Biochemist: The target is a DUF6699 domain-containing protein from Armillaria, possibly just one domain: MRGSWHLLYDVITRRFASQPRCDFNELAVQPPVKYLKINLGYALPPIIVYSRSDVAAGVTLQDIFQELFNVFKTKVPPNVFSAMSKPVQTIATEQFKKRTNGKGNVYHDGTLWSDFLGPNRYFAGLSRRAKDDAWDAWFVPGPQ

The starting 66-residue minibinder is: DDYFMLNGVRIPAGVDHSEEIIELMKLMSPSQAREMYNAIKDDLTPAGRKKIEAFLEKIEKEEAAQ

Predicted complex (target, then binder):
């Protein structure tokens, strides 16, 4: 059974696409690290996830999931949004309209960073760059 | 010890996890799947790379035919 490949974390709702079978207190990576720099893509700035527990040897899965949720629920400053390319703005605006059921004004209310993911709202994992101390995050559409 | 985590599971470098990676790639567009492969290919076994490359070529050909 390949149940581990069905663990897709919805960064908006903090729910998983299937029942999680991992211990969230487990270390996110080996060897343990005090922080992870993560490239998110989708025109988002990279983030740094710090180990939050005094008893853990380093950054845990829970640290990753909590920080992704915190980042993606954050509003995008208007000056940052307006500086993005028009195609990127269009993707985020379309997702904003879906999230607000058409009731908001993107220029008044602002988008969330999660709006830039478009349909790819499920966090699927991290891959380490071979020549870098940073990680790449991967986001996919849900199983629908 | 190069190490990476996909889908909540830590994957040690040099162990064949191509089947698991392909299952994730089925949720991706061909271009996204290729991008992920290029990011991780140096950590895969030669056998794993061959399997994943065959899968990627298949889905890229299928997309081009549509």
């Amino acid at each position: 059974m390949r149940g581990s490949w069905h663990l897709l974390y919805d960064v908006i709702t903090r729910r998983f696409a299937s029942q999680p079978r991992c211990d969230f207190n487990e270390l996110a990576v080996q060897p343990p690290v005090k922080y992870l720099k993560i490239n998110l893509g989708y025109a988002l700035p990279p983030i740094i996830v710090y180990s939050r527990s005094d008893v853990a040897a380093g950054v845990t899965l829970q640290d990753i999931f909590q920080e992704l949720f915190n980042v993606f629920k954050t509003k995008v400053p208007p000056n940052v949004f307006s500086a993005m390319s028009k195609p990127v703005q269009t993707i985020a605006t379309e997702q904003f309209k879906k999230r607000t059921n058409g009731k908001g004004n993107v220029y008044h209310d602002g988008t969330l960073w999660s709006d830039f993911l478009g349909p790819n709202r499920y966090f699927a994992g991290l891959s380490r760059r071979a020549k870098d101390d940073a990680w790449d995050a991967w986001f996919v559409p849900g199983p629908q | 010890d190069d190490y990476f985590m996909l889908n909540g599971v830590r994957i040690p470098a040099g162990v064949d996890h191509s089947e698991e990676i392909i299952e994730l790639m089925k949720l991706m567009s061909p271009s996204q799947a290729r991008e992920m492969y290029n990011a991780i290919k140096d950590d895969l076994t030669p056998a794993g790379r061959k399997k994943i490359e065959a899968f990627l070529e298949k889905i890229e050909k299928e997309e081009a035919a549509q």

Where do they meet?

Structural biologist: The binder's first strand runs alongside the target's Ala124 to Ser127, its N-terminal loop lies against Val29 and Gln30, and its helices cover Trp138 and Val140. These structures and the outcomes I describe are computed predictions, unverified by experiment.

Biochemist: Taking the starting binder as the baseline, would p.Asp1Gln/p.Phe4His/p.Leu6Asn strengthen its grip?

Structural biologist: No, the predicted grip is far weaker, with no reliable placement on the target. Binder Phe4 normally rests against target Ser127 and Trp135, while Asp1 and Leu6 make only glancing contact. Making the strand more polar may be costly, but the changes can't be separated.

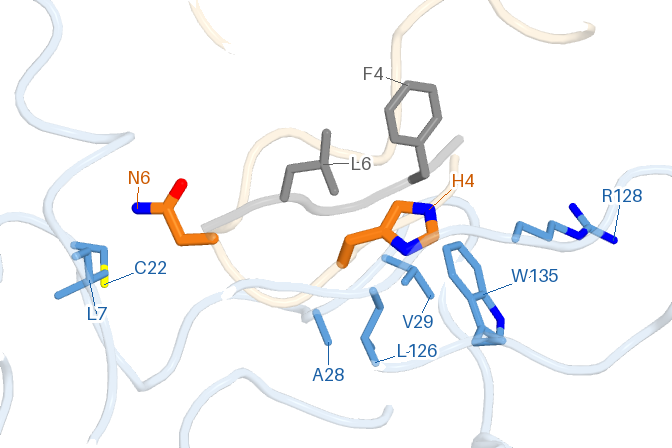
p.Leu6Asn/p.Phe4His overlaid on the earlier pose near target Leu126 and Trp135, with old side chains gray, new ones orange and target residues blue. Here and below, any dashes link polar atoms that lie close in one sampled model; the description keeps to bonds found in a majority of the models.

Biochemist: Would you expect p.Phe4Arg/p.Ile21Leu to loosen the hold?

Structural biologist: Yes, drastically, and the prediction settles on no clear arrangement. Binder Ile21 has no stable partner, so I suspect Phe4, whose ring against target Trp135 gives way to a charged chain.

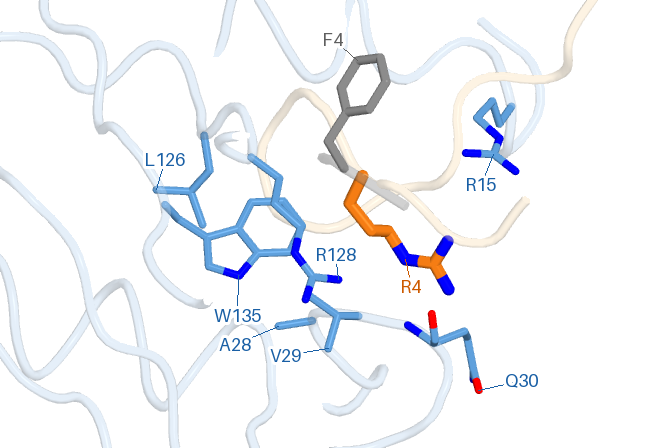
p.Phe4Arg near target Arg128 and Trp135.

Biochemist: Is p.Met5Val/p.Asn7Gly/p.Glu63Ala a stronger or weaker binder than the baseline?

Structural biologist: Weaker, as modelled. Binder Met5 reaches target Leu61 and Phe123 and shares a backbone hydrogen bond with Leu126, which the shorter valine merely grazes. Gly7 loses the asparagine's hydrogen bonds to target Trp5, Leu7 and Ala124. Position 63 stays off the interface. Either loss could matter.

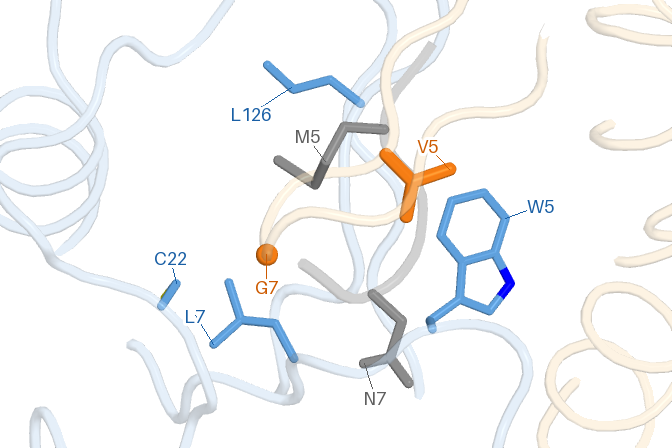
p.Asn7Gly/p.Met5Val near target Trp5, Leu7 and Leu126, with the old binder overlaid on the new pose.

Biochemist: Rate p.Leu24Phe: helps, hurts, or neutral?

Structural biologist: It hurts predicted binding. This first-helix position keeps target Ala124 but trades Trp5 for Trp138, and binder Tyr3 comes off target Val29 and Gln30. The bulkier ring may disturb how the binder sits.

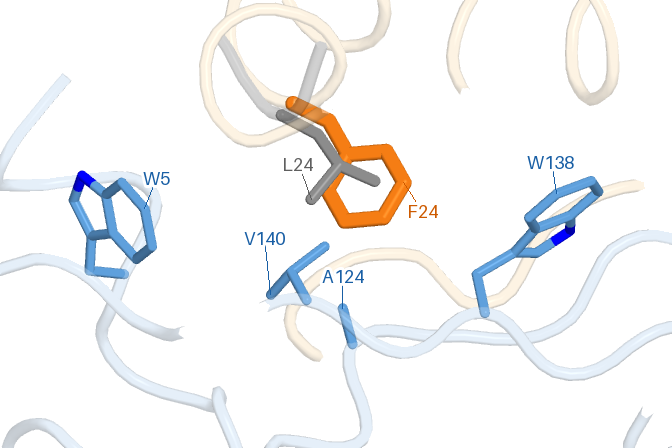
p.Leu24Phe among target Trp5, Ala124 and Trp138.

Biochemist: Would p.Asp42Gly tighten the grip?

Structural biologist: No, predicted binding stays roughly where it is, although binder Phe4 loses target Trp135. Neither residue at this second-helix position touches the target consistently. The baseline stands.

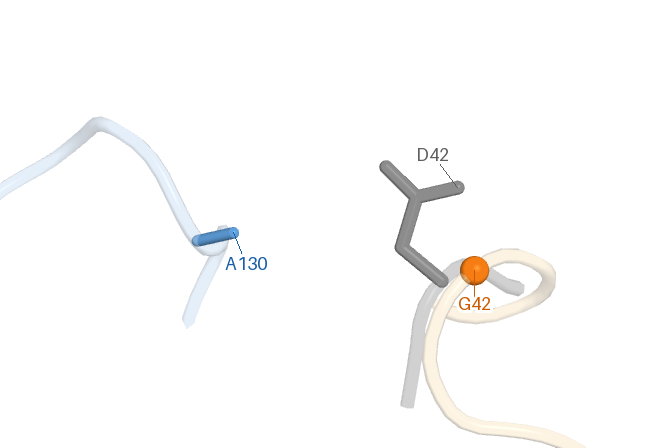
p.Asp42Gly near target Ala130.

Biochemist: Would you expect p.Tyr3Trp/p.Asn7Gly/p.Glu19Pro to loosen the hold?

Structural biologist: No, the modelled hold tightens, and this becomes the baseline. In the binder's loop, the larger Trp3 keeps target Val29 and Gln30, adds Leu27, and forms a backbone hydrogen bond with Gln30. Binder Met5 gains another with target Ala28. Gly7 retains only the backbone bond to target Ala124, while Pro19, in the first helix, newly meets target Arg2. No single change can claim the gain, but glycine at 7 is evidently tolerable.

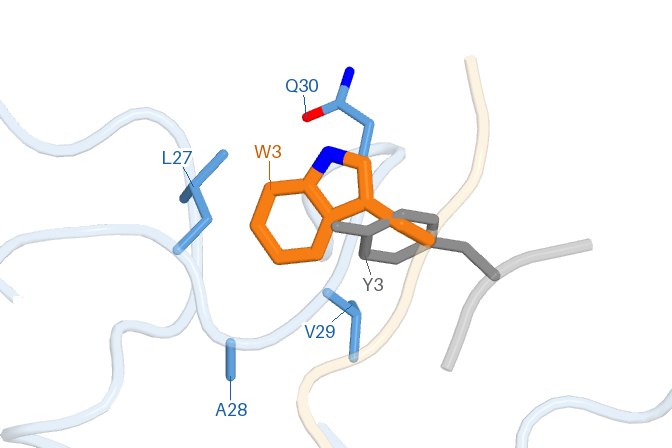
p.Tyr3Trp beside target Leu27, Val29 and Gln30.

Biochemist: Is p.Met5Tyr stronger or weaker?

Structural biologist: Much weaker, by prediction. Tyrosine keeps target Leu61, adds packing against Leu7 and Ala28, and hydrogen-bonds to Glu26, but the backbone bond to Ala28 goes. Flexible methionine may fill this space while preserving backbone pairing in a way that neither a rigid ring nor short valine can.

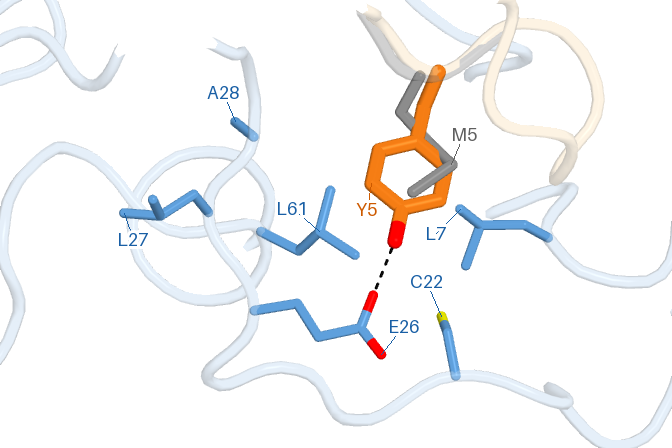
p.Met5Tyr among target Leu7, Glu26, Ala28 and Leu61.

Biochemist: Does p.Trp3Asp help, hurt, or do neither?

Structural biologist: It hurts badly in the prediction. Position 3 lets go of target Leu27, Val29 and Gln30, the binder shifts, and its Met5 loses the bond to target Ala28. A small, charged side chain presumably cannot cover that largely nonpolar patch.

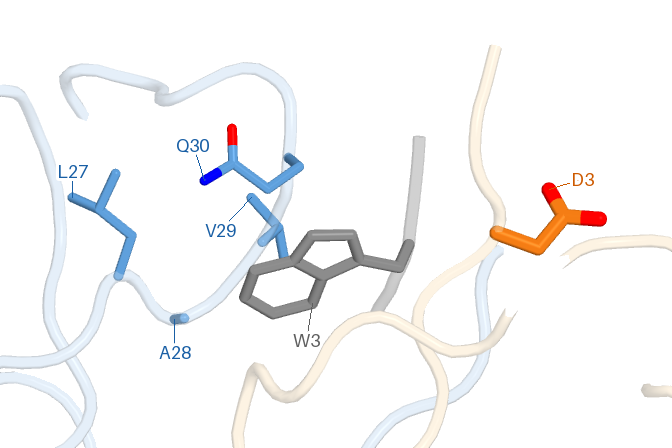
p.Trp3Asp beside target Leu27, Val29 and Gln30.

Biochemist: Would p.Ala39Ser strengthen the grip?

Structural biologist: No, the computed grip weakens. Alanine, in the second helix, only brushes the target, whereas serine hydrogen-bonds to its Ser127. Packing is reshuffled, though: binder Met28 and Gln32 gain target Trp138, Leu6 loses it, and Met5 loses target Leu61. The new bond apparently doesn't compensate.

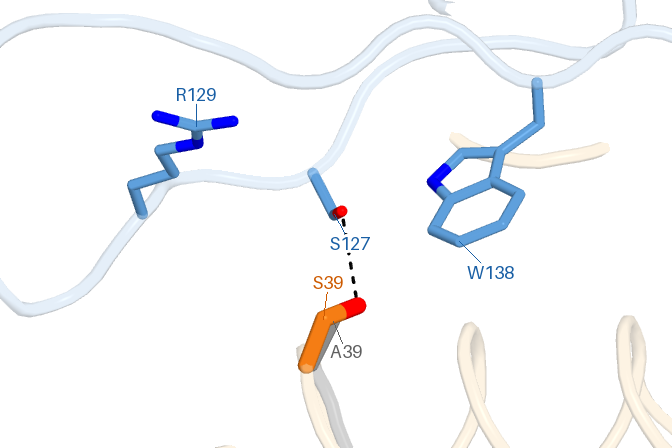
p.Ala39Ser near target Ser127 and Trp138.

Biochemist: Should p.Pro12Met/p.Gln32Arg loosen the hold?

Structural biologist: No, it is predicted to tighten, giving a new baseline. In the second helix, Gln32's hydrogen bond to the backbone of target Phe139 gives way to Arg32 bonding with target Tyr42 and lying against Trp138, which binder Met28 also gains. Arginine's long stem and polar tip plausibly suit these aromatics. Loop position 12 has no lasting contact either way, though it could contribute indirectly.

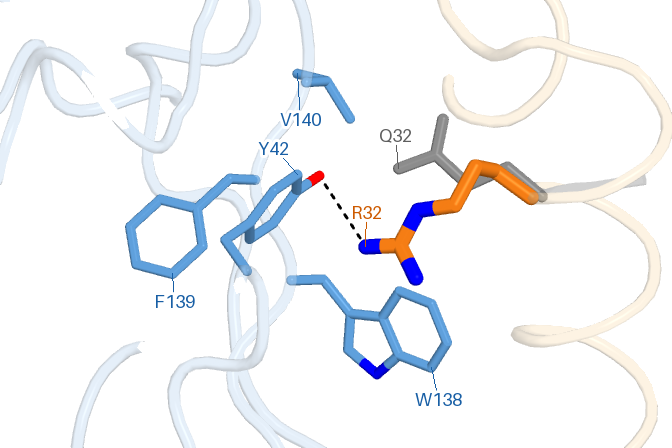
p.Gln32Arg near target Tyr42, Trp138 and Phe139.

Biochemist: Is p.Gly7Ser/p.Glu23Arg/p.Leu24Lys stronger or weaker than that baseline?

Structural biologist: Far weaker, as computed, with no trustworthy bound structure. In the baseline, binder Gly7 bonds to target Ala124, Glu23 touches target Met1, and Leu24 rests on target Ala124 and Val140. Charge against that nonpolar pair is one possible cause.

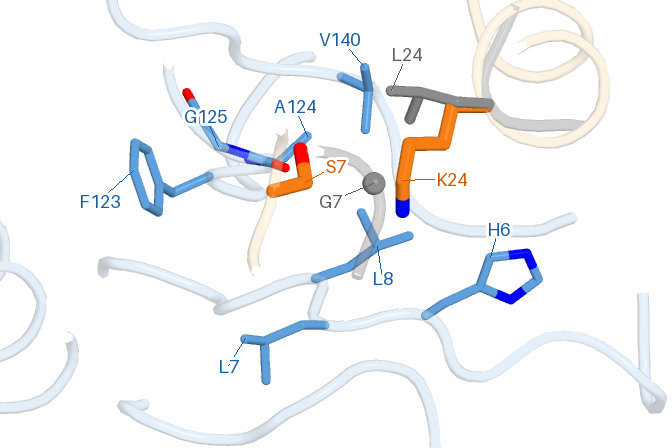
p.Gly7Ser/p.Leu24Lys overlaid on the earlier pose near target Leu7, Ala124 and Val140.

Biochemist: How would you rate p.His17Ser?

Structural biologist: It helps predicted binding and becomes the baseline. Neither residue at this loop position holds onto the target, so the contacts don't explain the gain.

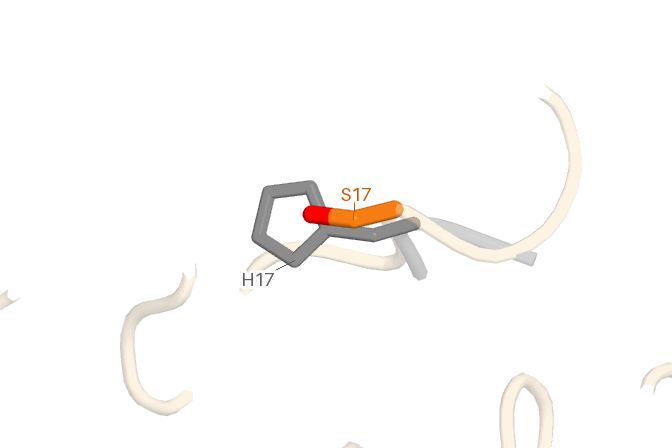
p.His17Ser, with no target residue near enough to show.

Biochemist: Would p.Asp2Gln/p.Leu6Phe strengthen the grip?

Structural biologist: No, the modelled grip weakens sharply. Gln2 only skims target Gln30 and Pro31, where the aspartate nestles. Phe6 keeps the leucine's partners, target Gly125 and Trp138, and adds Leu126, but binder Met5 loses its backbone bond to that residue. The ring may push the strands apart, though this step doesn't isolate it.

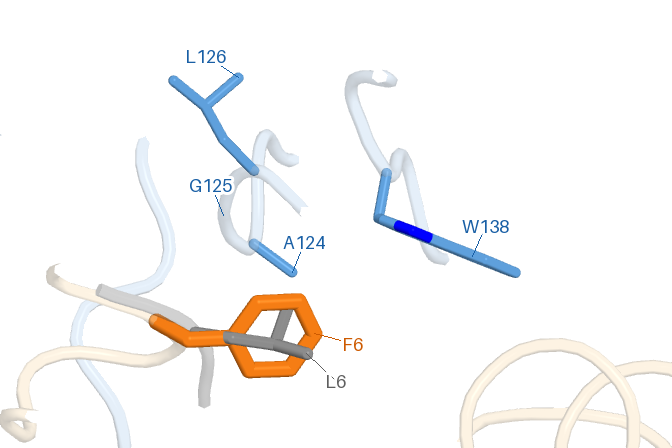
p.Leu6Phe near target Gly125, Leu126 and Trp138.

Biochemist: Would you expect p.Asp2Tyr/p.Arg32Leu to loosen the hold?

Structural biologist: Yes, it loosens in the prediction. Tyr2 makes only light contact around target Gln30 and Pro31. Leu32 cannot hydrogen-bond to target Tyr42 and scarcely reaches Trp138, which binder Met28 loses and Ala39 picks up. Both changes give up contacts, so either could be responsible.

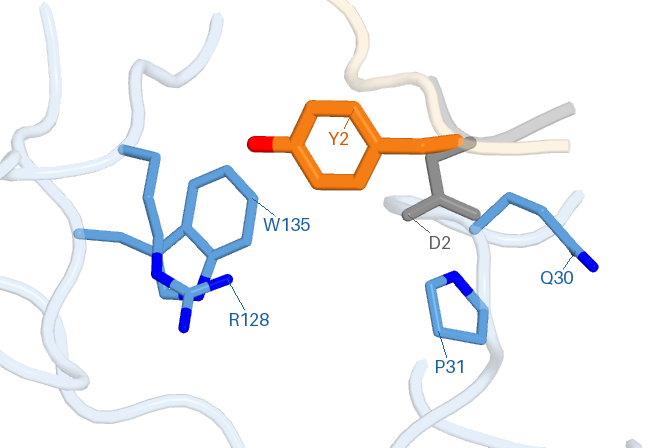
p.Asp2Tyr near target Gln30, Pro31, Arg128 and Trp135.

Biochemist: Is p.Leu6Ile/p.Gly7Lys/p.Ala39Gly stronger or weaker?

Structural biologist: It is predicted to be far weaker, and its placement is uncertain. Branched isoleucine could upset packing on target Gly125 and Trp138, lysine could crowd the loop by target Ala124, and glycine could destabilize the binder's second helix. I can't tell which matters.

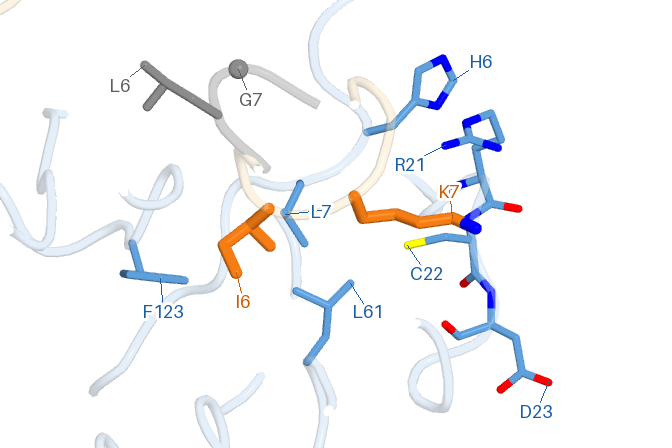
p.Leu6Ile/p.Gly7Lys overlaid on the earlier pose near target Leu7, Leu61 and Phe123.

Biochemist: Rate p.Leu24Glu/p.Arg32Glu: helps, hurts, or neutral?

Structural biologist: It hurts predicted binding severely, leaving no dependable pose. Glutamate replaces both the leucine against target Trp5, Ala124 and Val140 and the arginine against target Tyr42 and Trp138. These water-repelling surfaces probably offer a carboxylate little.

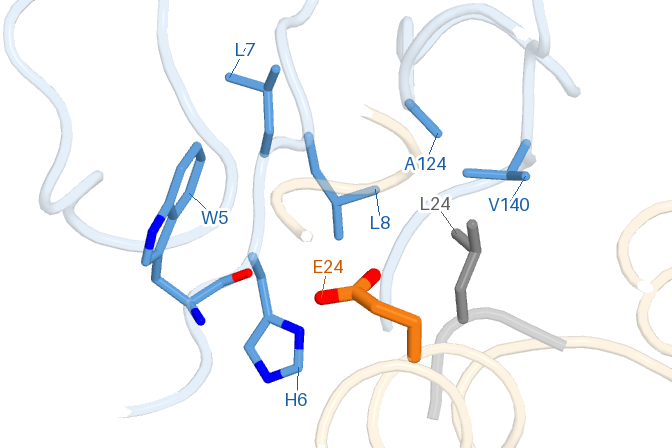
p.Leu24Glu near target Trp5, Ala124 and Val140.

Biochemist: Which design comes out best?

Structural biologist: The one carrying p.Tyr3Trp/p.Asn7Gly/p.Pro12Met/p.His17Ser/p.Glu19Pro/p.Gln32Arg, with a confidently modelled interface and far better predicted binding than the start: DDWFMLGGVRIMAGVDSSPEIIELMKLMSPSRAREMYNAIKDDLTPAGRKKIEAFLEKIEKEEAAQ

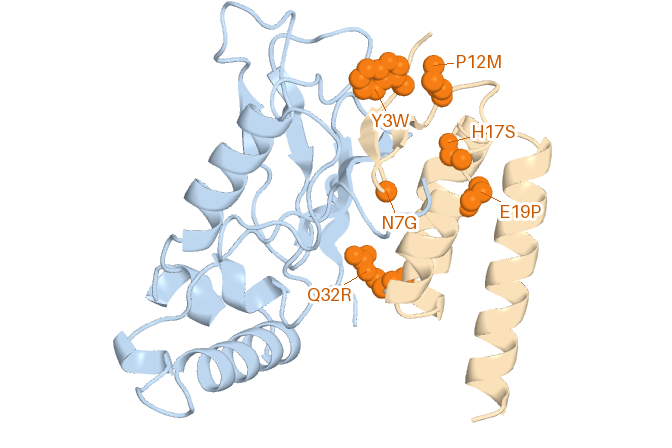
The final complex, with the target pale blue, the binder pale orange and side chains that differ from the start as orange spheres.

Biochemist: So what does this target want from a binder?

Structural biologist: The predictions favor backbone pairing with target Ala28, Gln30, Ala124 and Leu126, supported by well-fitted nonpolar side chains. On the binder, that means a large aromatic at 3, phenylalanine at 4, flexible methionine at 5 and leucine at 6 and 24, with glycine tolerated at 7. Target Trp138 is best surrounded, here by binder Leu6, Met28, Arg32, Glu35 and Met36, with the arginine also reaching target Tyr42. Binder Arg10 and Asp43 add salt bridges to target Glu26 and Arg128, though neither position is varied here.

The predictions disfavor aspartate at 3, larger rings at 5 and 24, and serine at 39. Combined changes also argue, less firmly, against charge at 4 or 24 and against replacing Asp2, Leu6 or Arg32. An extra contact seems a poor trade when it costs backbone pairing or established packing.